Side-chain replacements in a minibinder against the TRIM49B B30.2/SPRY domain

The target is the B30.2/SPRY domain of human putative tripartite motif-containing protein 49B.

Target sequence: ELSAGPITGLRDRLNQFRVHITLHHEEANSDIFLCEILRSMCIGCDHQDVPYFTATPRSFLAWGAQTFTSGKYYWEVHVGDSWNWAFGVCNMYWKEKNQNEKIDGEDGLFLLGCVKNDIQRSLFTTSPLLLQYIPRPTSRVGLFLDCEAKTVSFVDVNQSSLIYTIPNCSFSPPLRPIFCCIHF

Starting binder sequence: SALARKLDVTLFFLLINRILRRLGKRSARQVDPDSDPGRFYRQLARDHRDAMGRLRRRRRDLIRRIREEERQ

In silico complex, binder last:
């Protein structure tokens, strides 16, 4: 039902849950490009209600200042034509102490990412760990968090269409927004 | 401390790179190795393995520096 084809009124339905995401600056790599991203993510105006991602040759990591334990929340990230990014939500204490390098959805990362290598492009999710050999979404990606349904849905804003819903998320609230550039 | 925060970031990127390396390796086993997807998945696994190497060196350096600060 959340599926295929254009969903009339999707933007209006999601906007009622819209929140502003303020970046927690102390957790980010120090970098000149990071400063511009932080400014973009924290400034509220027509284009600046949405975190703005600028391509950079360096990795960075940022967390949102907000945390969520219950309810429904929506925000968007402006990815433009950029590659090698990921964003979503994570359990606040995602860093494991009891696990020996096991990696799956139980690690508390619920992300959509986009990677490019020499000849290909792909989308991936972390829970389930899934890679698709398909083109990335353009311009702007929305994220809808439903704490009760235990889902994270990713929306292509320009096409008003669902990209993917991560089902059965093993949330361990509080949850925190997370954004990163994956440059390796 | 500032070094501790940098270590946390390094650990996060080690995790992300491990995820992508595993994803590449697993996906490559499920397709024709000579196909475009097969080559893509193998390259993905290689790139992220190489990144893990760099990040492990950074982690080692950060741990050393943290221990030096604790001795002062």
């Amino acid at each position: 039902e959340l599926s295929a084809g254009p969903i009339t009124g999707l933007r209006d339905r999601l906007n009622q849950f819209r929140v502003h995401i303020t970046l927690h600056h102390e957790e980010a790599n120090s970098d000149i490009f990071l400063c511009e991203i932080l400014r973009s993510m924290c400034i509220g105006c027509d284009h600046q209600d949405v975190p703005y991602f600028t391509a950079t040759p360096r990795s960075f990591l940022a967390w949102g200042a907000q945390t969520f334990t219950s309810g429904k929340y929506y925000w968007e990230v402006h990815v433009g034509d950029s590659w090698n990014w990921a964003f979503g939500v994570c359990n606040m204490y995602w860093k494991e102490k009891n696990q020996n390098e096991k990696i799956d959805g139980e690690d508390g990362l619920f992300l959509l990412g986009c990677v490019k290598n020499d000849i290909q492009r792909s989308l991936f999710t972390t829970s389930p760990l899934l890679l698709q050999y398909i083109p990335r979404p353009t311009s702007r990606v929305g994220l809808f968090l439903d704490c009760e349904a235990k889902t994270v849905s990713f929306v292509d804003v320009n096409q008003s269409s669902l990209i993917y819903t991560i089902p059965n998320c093993s949330f361990s609230p509080p949850l925190r927004p997370i954004f990163c550039c994956i440059h390796f | 401390s500032a070094l501790a925060r940098k270590l946390d970031v390094t650990l996060f990127f080690l995790l992300i790179n491990r995820i992508l390396r595993r994803l590449g390796k697993r996906s490559a086993r499920q397709v024709d190795p000579d196909s475009d997807p097969g080559r893509f998945y193998r390259q993905l696994a290689r790139d992220h393995r190489d990144a893990m190497g760099r990040l492990r060196r950074r982690r080692r350096d950060l741990i050393r520096r943290i221990r030096e600060e604790e001795r002062q």

All structures and binding outcomes here are computed predictions, with no experimental measurements behind them.

Variant 1. Binder N17 grazes target F184, while binder F40 rests against target N117, Q120, S122 and Y133. Does N17E+F40H strengthen or weaken the complex? Prediction: It weakens it greatly. No reliable pose emerges. A new charge and a more polar ring may both be costly, but their effects cannot be separated.

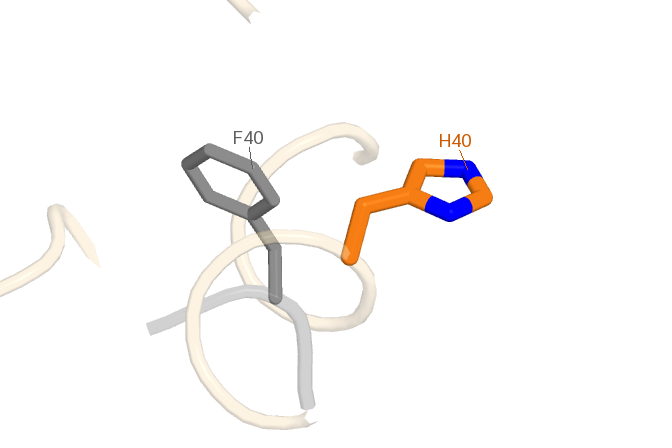
F40H, with the old binder laid onto the new pose, the old side chain gray and the new orange; target residues, blue elsewhere, are too distant to draw. Dashes in these pictures mark polar contacts in a single prediction; only those that persist from model to model count as bonds in the text.

Variant 2. Binder L23 lies against target L129 and L131, and binder A51 has no lasting contact. Does L23Y+A51L favour or disfavour binding? Prediction: It strongly disfavours binding. The binder cannot be placed with confidence. Tyrosine may fit poorly beside the target's leucines, though A51L could also be responsible.

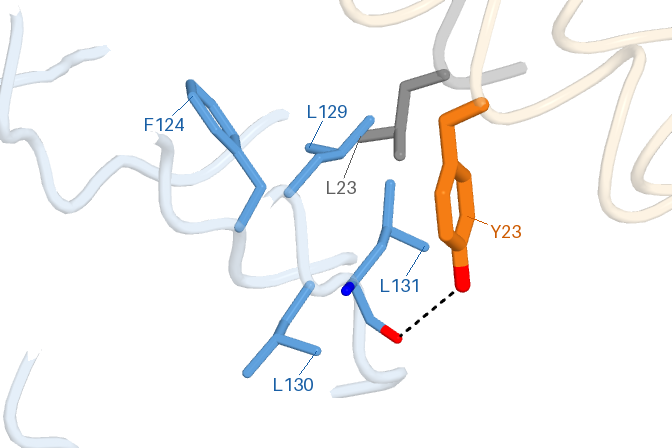
L23Y beside target F124, L129, L130 and L131.

Variant 3. Binder F13 contacts target S59, F60, L61 and C180; binder I16 meets target I182, and binder R54 brushes target F184. Would F13V+I16V+R54F bind any differently from the running best? Prediction: Yes, more weakly. The pose is uncertain, but shrinking two neighbouring side chains on helix 1 plausibly sacrifices hydrophobic packing.

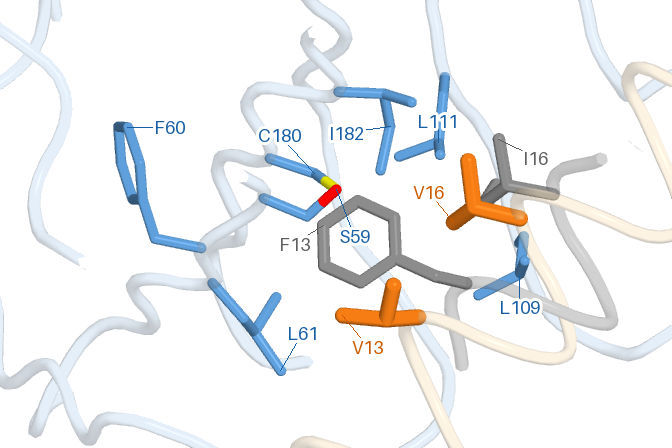
F13V+I16V with target residues including F60, L61, C180 and I182.

Variant 4. Binder L23, on helix 1, touches target L129 and L131. Does L23A lose or gain affinity? Prediction: Neither, so it is not kept. Alanine still reaches both leucines, while binder I19 and L44 pick up target T126 and F184, respectively. A small nonpolar side chain appears sufficient here.

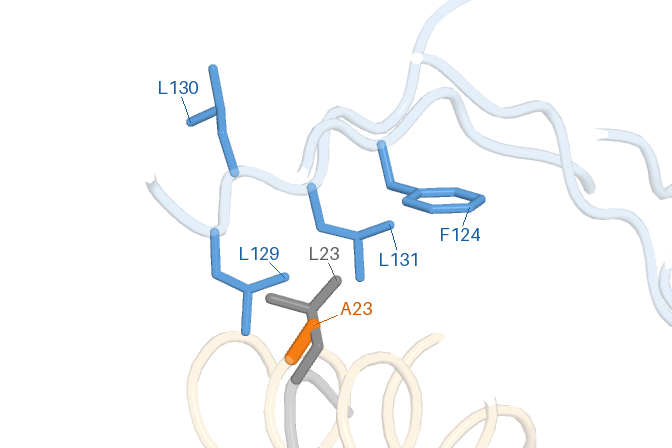
L23A beside target F124, L129, L130 and L131.

Variant 5. Binder I19 contacts target I103, binder L20 meets target F124, and binder F40 sits against target N117, Q120, S122 and Y133. Does I19L+L20Y+F40H make the binder bind better? Prediction: No, binding stays about the same. In a shifted pose, binder L19 adds target L129. The new tyrosine hydrogen-bonds to the target backbone at C114, and the histidine does so at K116, N117 and D118. Losses elsewhere, including binder R5's salt bridge to target E26, may cancel these gains.

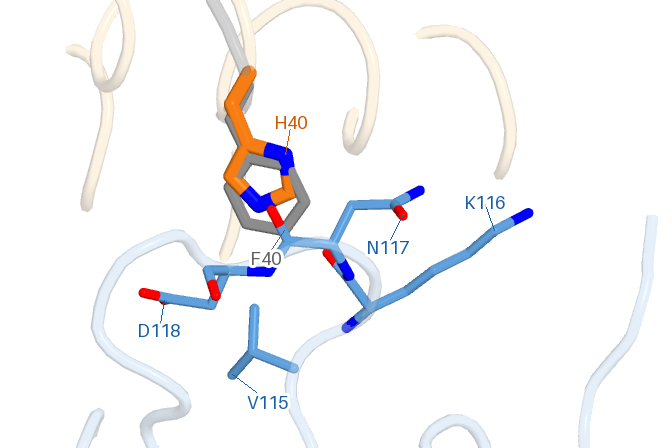
F40H near target V115, K116, N117 and D118, with the old binder laid onto the new pose.

Variant 6. Binder L20 and H48 lean on target F124 and F184, respectively. Does L20F+H48F strengthen or weaken the complex? Prediction: It weakens it. Pairing aromatic rings is chemically reasonable, but there is no dependable pose to explain the result.

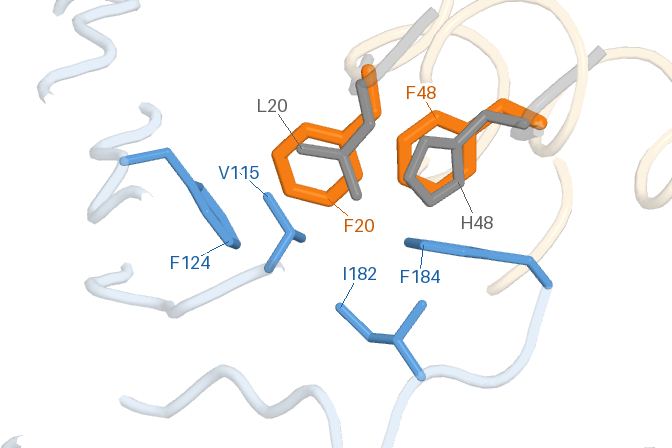
L20F+H48F with target V115, F124, I182 and F184.

Variant 7. Binder L23 faces target L129 and L131. Does L23Q favour or disfavour binding? Prediction: It strongly disfavours binding. The complex has no well-defined arrangement. Since alanine is tolerated, the likely problem is placing a polar amide against the target's leucines, whose side chains offer no hydrogen bonds.

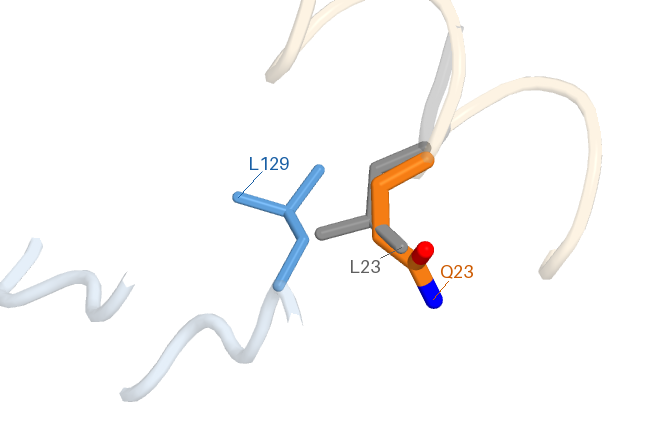
L23Q near target L129, with the old binder laid onto the new pose.

Variant 8. Binder V9, on helix 1, presses against target L61 and W63. Would V9S bind any differently from the running best? Prediction: Yes, much more strongly, and it becomes the running best. Serine only skims target L61, but binder F12, I19 and F40 gain contacts with target L111, T126 and V115, respectively. Removing the branched valine may let the binder settle more closely elsewhere.

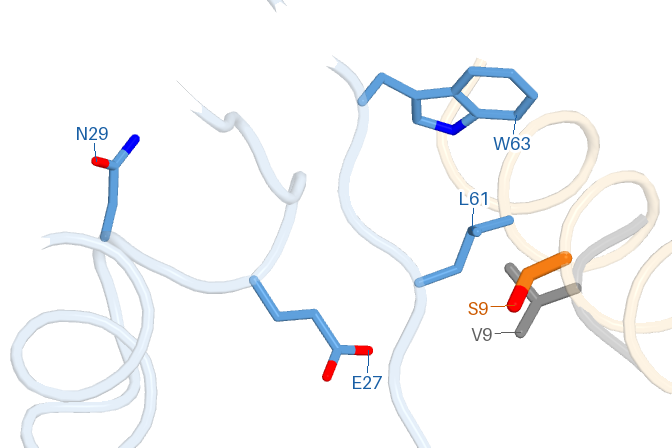
V9S with target E27, N29, L61 and W63.

Variant 9. With V9S carried forward, binder F13 covers target S59, F60, L61 and C180, and binder P37 grazes target Q120. Does F13V+P37S lose or gain affinity? Prediction: Neither. Valine touches target A28 instead, and binder F12 loses target L111 and C180. New hydrogen bonds may compensate, from binder S37 to target Q120 and from binder S9 to the backbone of target E26.

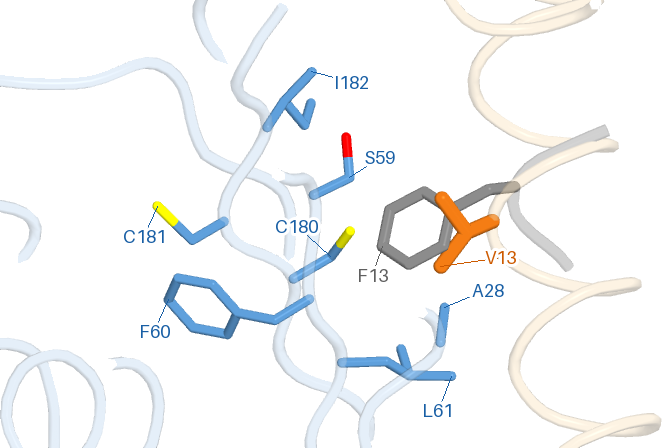
F13V with target residues including A28, F60, L61 and C180.

Variant 10. Binder K6, early in helix 1, makes only glancing contact with target E27. Does K6R make the binder bind better? Prediction: No, it binds worse. Arginine keeps the positive charge and merely brushes target E27 and N29. Contacts shift farther along the helix, where binder F12, I19 and L23 lose target L111, L129 and L130, respectively. That lost packing may outweigh new contacts with target Q99 and G105.

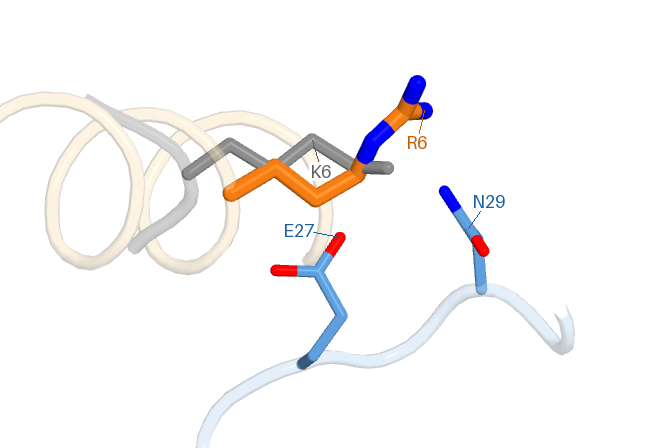
K6R beside target E27 and N29.

Variant 11. Binder F13 occupies the patch formed by target S59, F60, L61 and C180. Does F13W strengthen or weaken the complex? Prediction: It weakens it. Tryptophan keeps those partners and adds target I182, but binder I16, L20 and L23 lose target I182, V115 and L130, respectively. The larger ring seems to take space at its neighbours' expense.

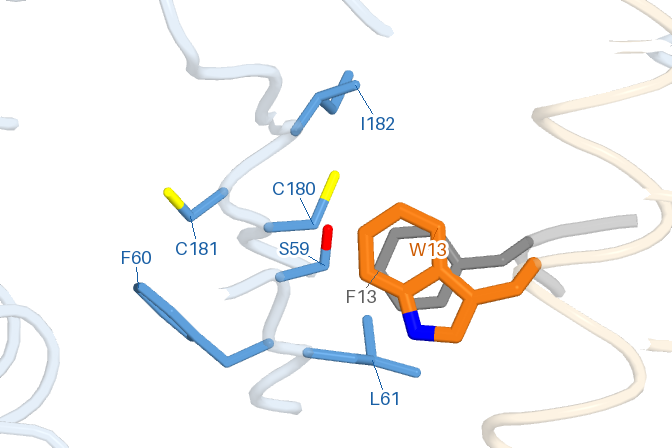
F13W with target residues including F60, L61, C180 and I182.

Variant 12. In mid-helix 1, binder I16 touches target I182, and binder I19 touches target T126 and L129. Does I16L+I19Y favour or disfavour binding? Prediction: It favours binding, and both replacements join V9S in the running best. The old contacts persist, while leucine adds target F124 and tyrosine hydrogen-bonds to target D107. Tyrosine probably suits this boundary between nonpolar and charged surface, although either replacement could account for the gain.

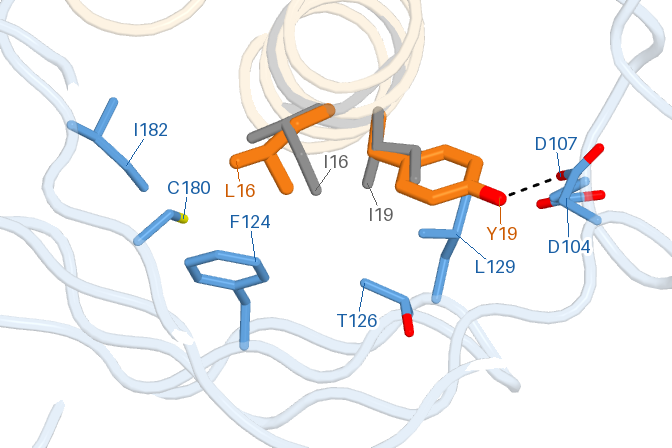
I16L+I19Y with target residues including D107, F124, T126, L129 and I182.

Variant 13. Binder D47, on helix 2, lies against target F184. Would D47L bind any differently from the running best? Prediction: Yes, more weakly. Leucine keeps that contact, but binder Y19 loses target L129, and binder R18 loses its hydrogen bond to the backbone of target E101. The local contact does not explain the outcome, since leucine ordinarily suits an aromatic neighbour.

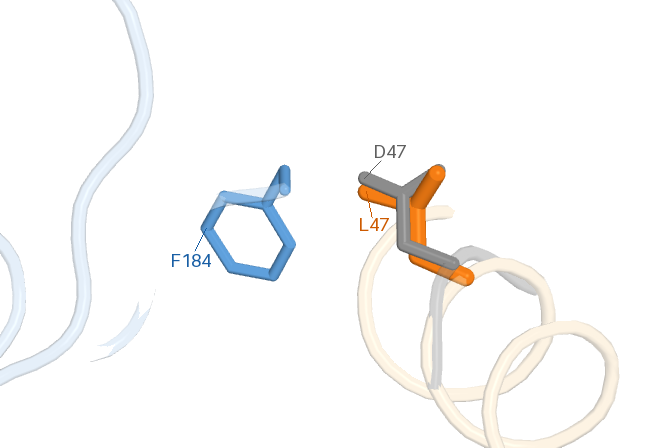
D47L beside target F184.

Variant 14. Binder L11 just reaches target W94, and binder P37 now rests on target Q120. Does L11E+P37Q lose or gain affinity? Prediction: It loses a great deal. Glutamine contacts target Y133, while glutamate only brushes target W94 and K95. A charge left without a salt bridge may be costly, as may lost contacts with target E26, E101 and I103.

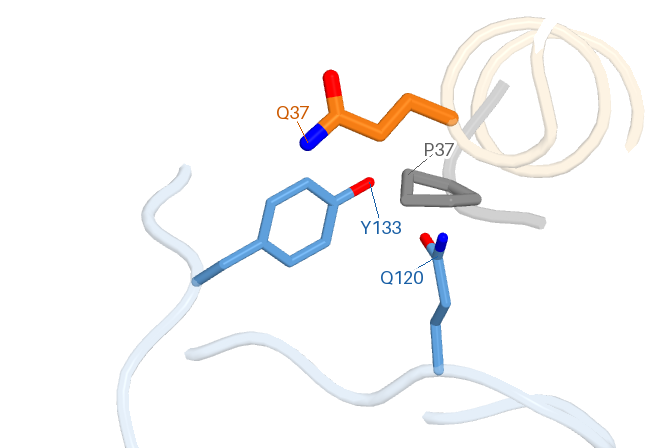
P37Q with target Q120 and Y133.

Variant 15. Binder L14 grazes target E101, with which binder R56 forms a salt bridge; binder L23 nestles among target F124, L129, L130 and L131. Does L14Y+L23F+R56Y make the binder bind better? Prediction: No, it binds far worse. Both tyrosines contact target I103, and phenylalanine adds target S122. However, the salt bridge disappears and binder F12 loses target L111. Added bulk and lost charge pairing are both possible causes.

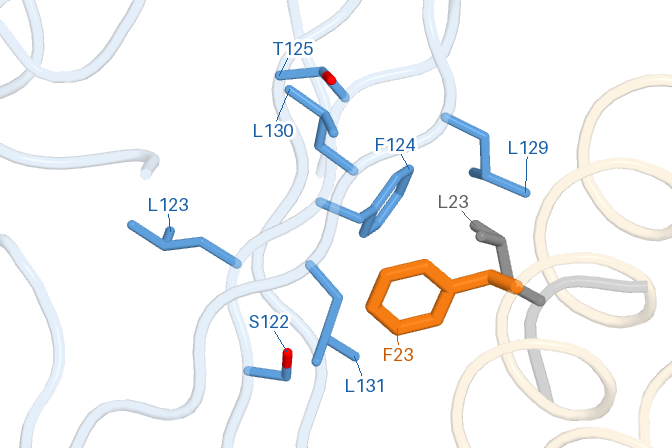
L23F with target residues including S122, F124, L129 and L131.

Variant 16. Binder F12 sits among target L61, W94, L109, L111, I178 and C180. Binder R22 touches target I103 and L129, and binder L23 touches target F124 and L129 to L131. Does F12V+R22Y+L23V strengthen or weaken the complex? Prediction: It weakens it. Tyrosine retains arginine's partners, but binder V12 keeps only target L61 and W94, and binder V23 only target L129 and L131. Because position 23 tolerates alanine, losing the F12 ring is the likeliest cause, though it is not tested alone.

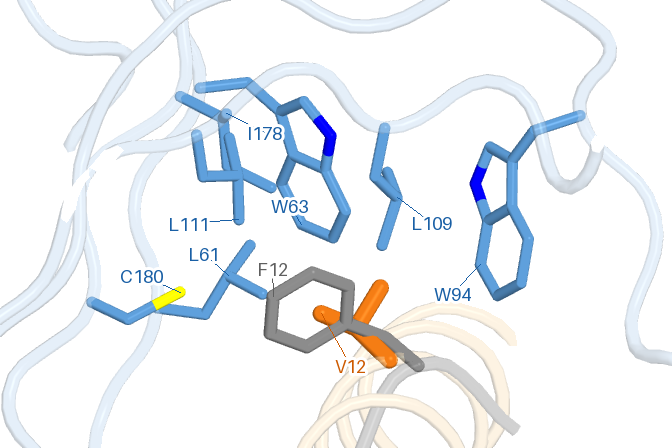
F12V with target residues including L61, W94, L109, L111 and I178.

Variant 17. Binder D8 forms a salt bridge with target K95, binder L11 skims target W94, and binder P37 contacts target Q120. Does D8E+L11E+P37Q favour or disfavour binding? Prediction: It favours binding, and all three replacements are kept. Binder E8 lies against target K95 while binder E11 takes over the salt bridge. Binder Q37 meets target Y133, and binder Y41 gains a hydrogen bond to target S122. Only D8E separates this from variant 14, so it makes the difference in this combination, perhaps by letting the lysine pair with binder E11.

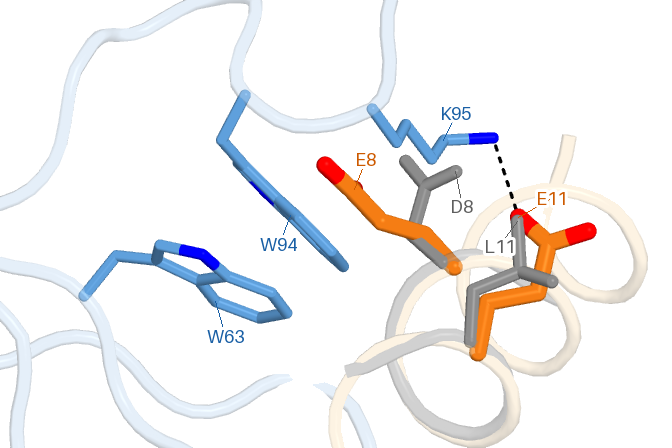
D8E+L11E beside target W63, W94 and K95.

The best design overall is variant 17, which carries D8E+V9S+L11E+I16L+I19Y+P37Q and is predicted to bind far better than the starting design, with a confidently modelled interface.

Final binder sequence: SALARKLESTEFFLLLNRYLRRLGKRSARQVDPDSDQGRFYRQLARDHRDAMGRLRRRRRDLIRRIREEERQ

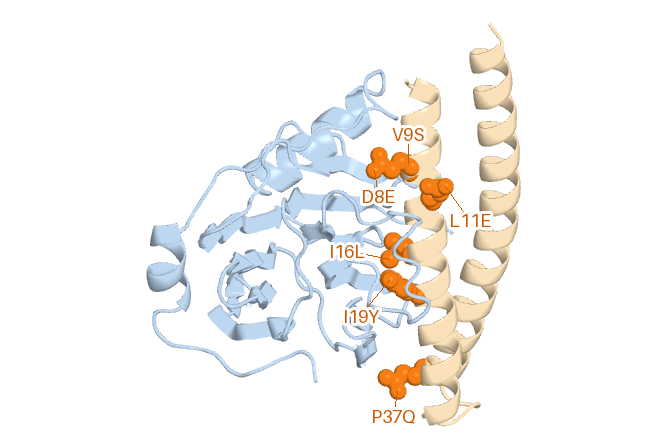
The final complex, with the target pale blue, the binder pale orange and side chains that differ from the start as orange spheres.

The predictions favour a hydrophobic face along binder helix 1. Binder F12 fills the pocket around target W94, L109 and L111, binder F13 covers target F60 and L61, and binder L16, L20 and L23 gather around target F124. Small serine is preferred to valine at binder position 9, and position 23 accepts leucine or alanine. On helix 2, binder F40 and Y41 cover target V115 and L131, respectively, while binder L44, D47 and H48 meet target F184.

At the edges, the predictions favour polar groups with partners: binder Y19 (introduced with L16) reaching target D107, glutamates at both binder positions 8 and 11 beside target K95, and binder arginines paired with target E26 and D104. They disfavour glutamine at binder position 23, tryptophan at 13, arginine at 6 and leucine at 47. Less certainly, because other replacements accompany them, they argue against shrinking binder F12, placing an aromatic ring at 23, or introducing E11 without E8.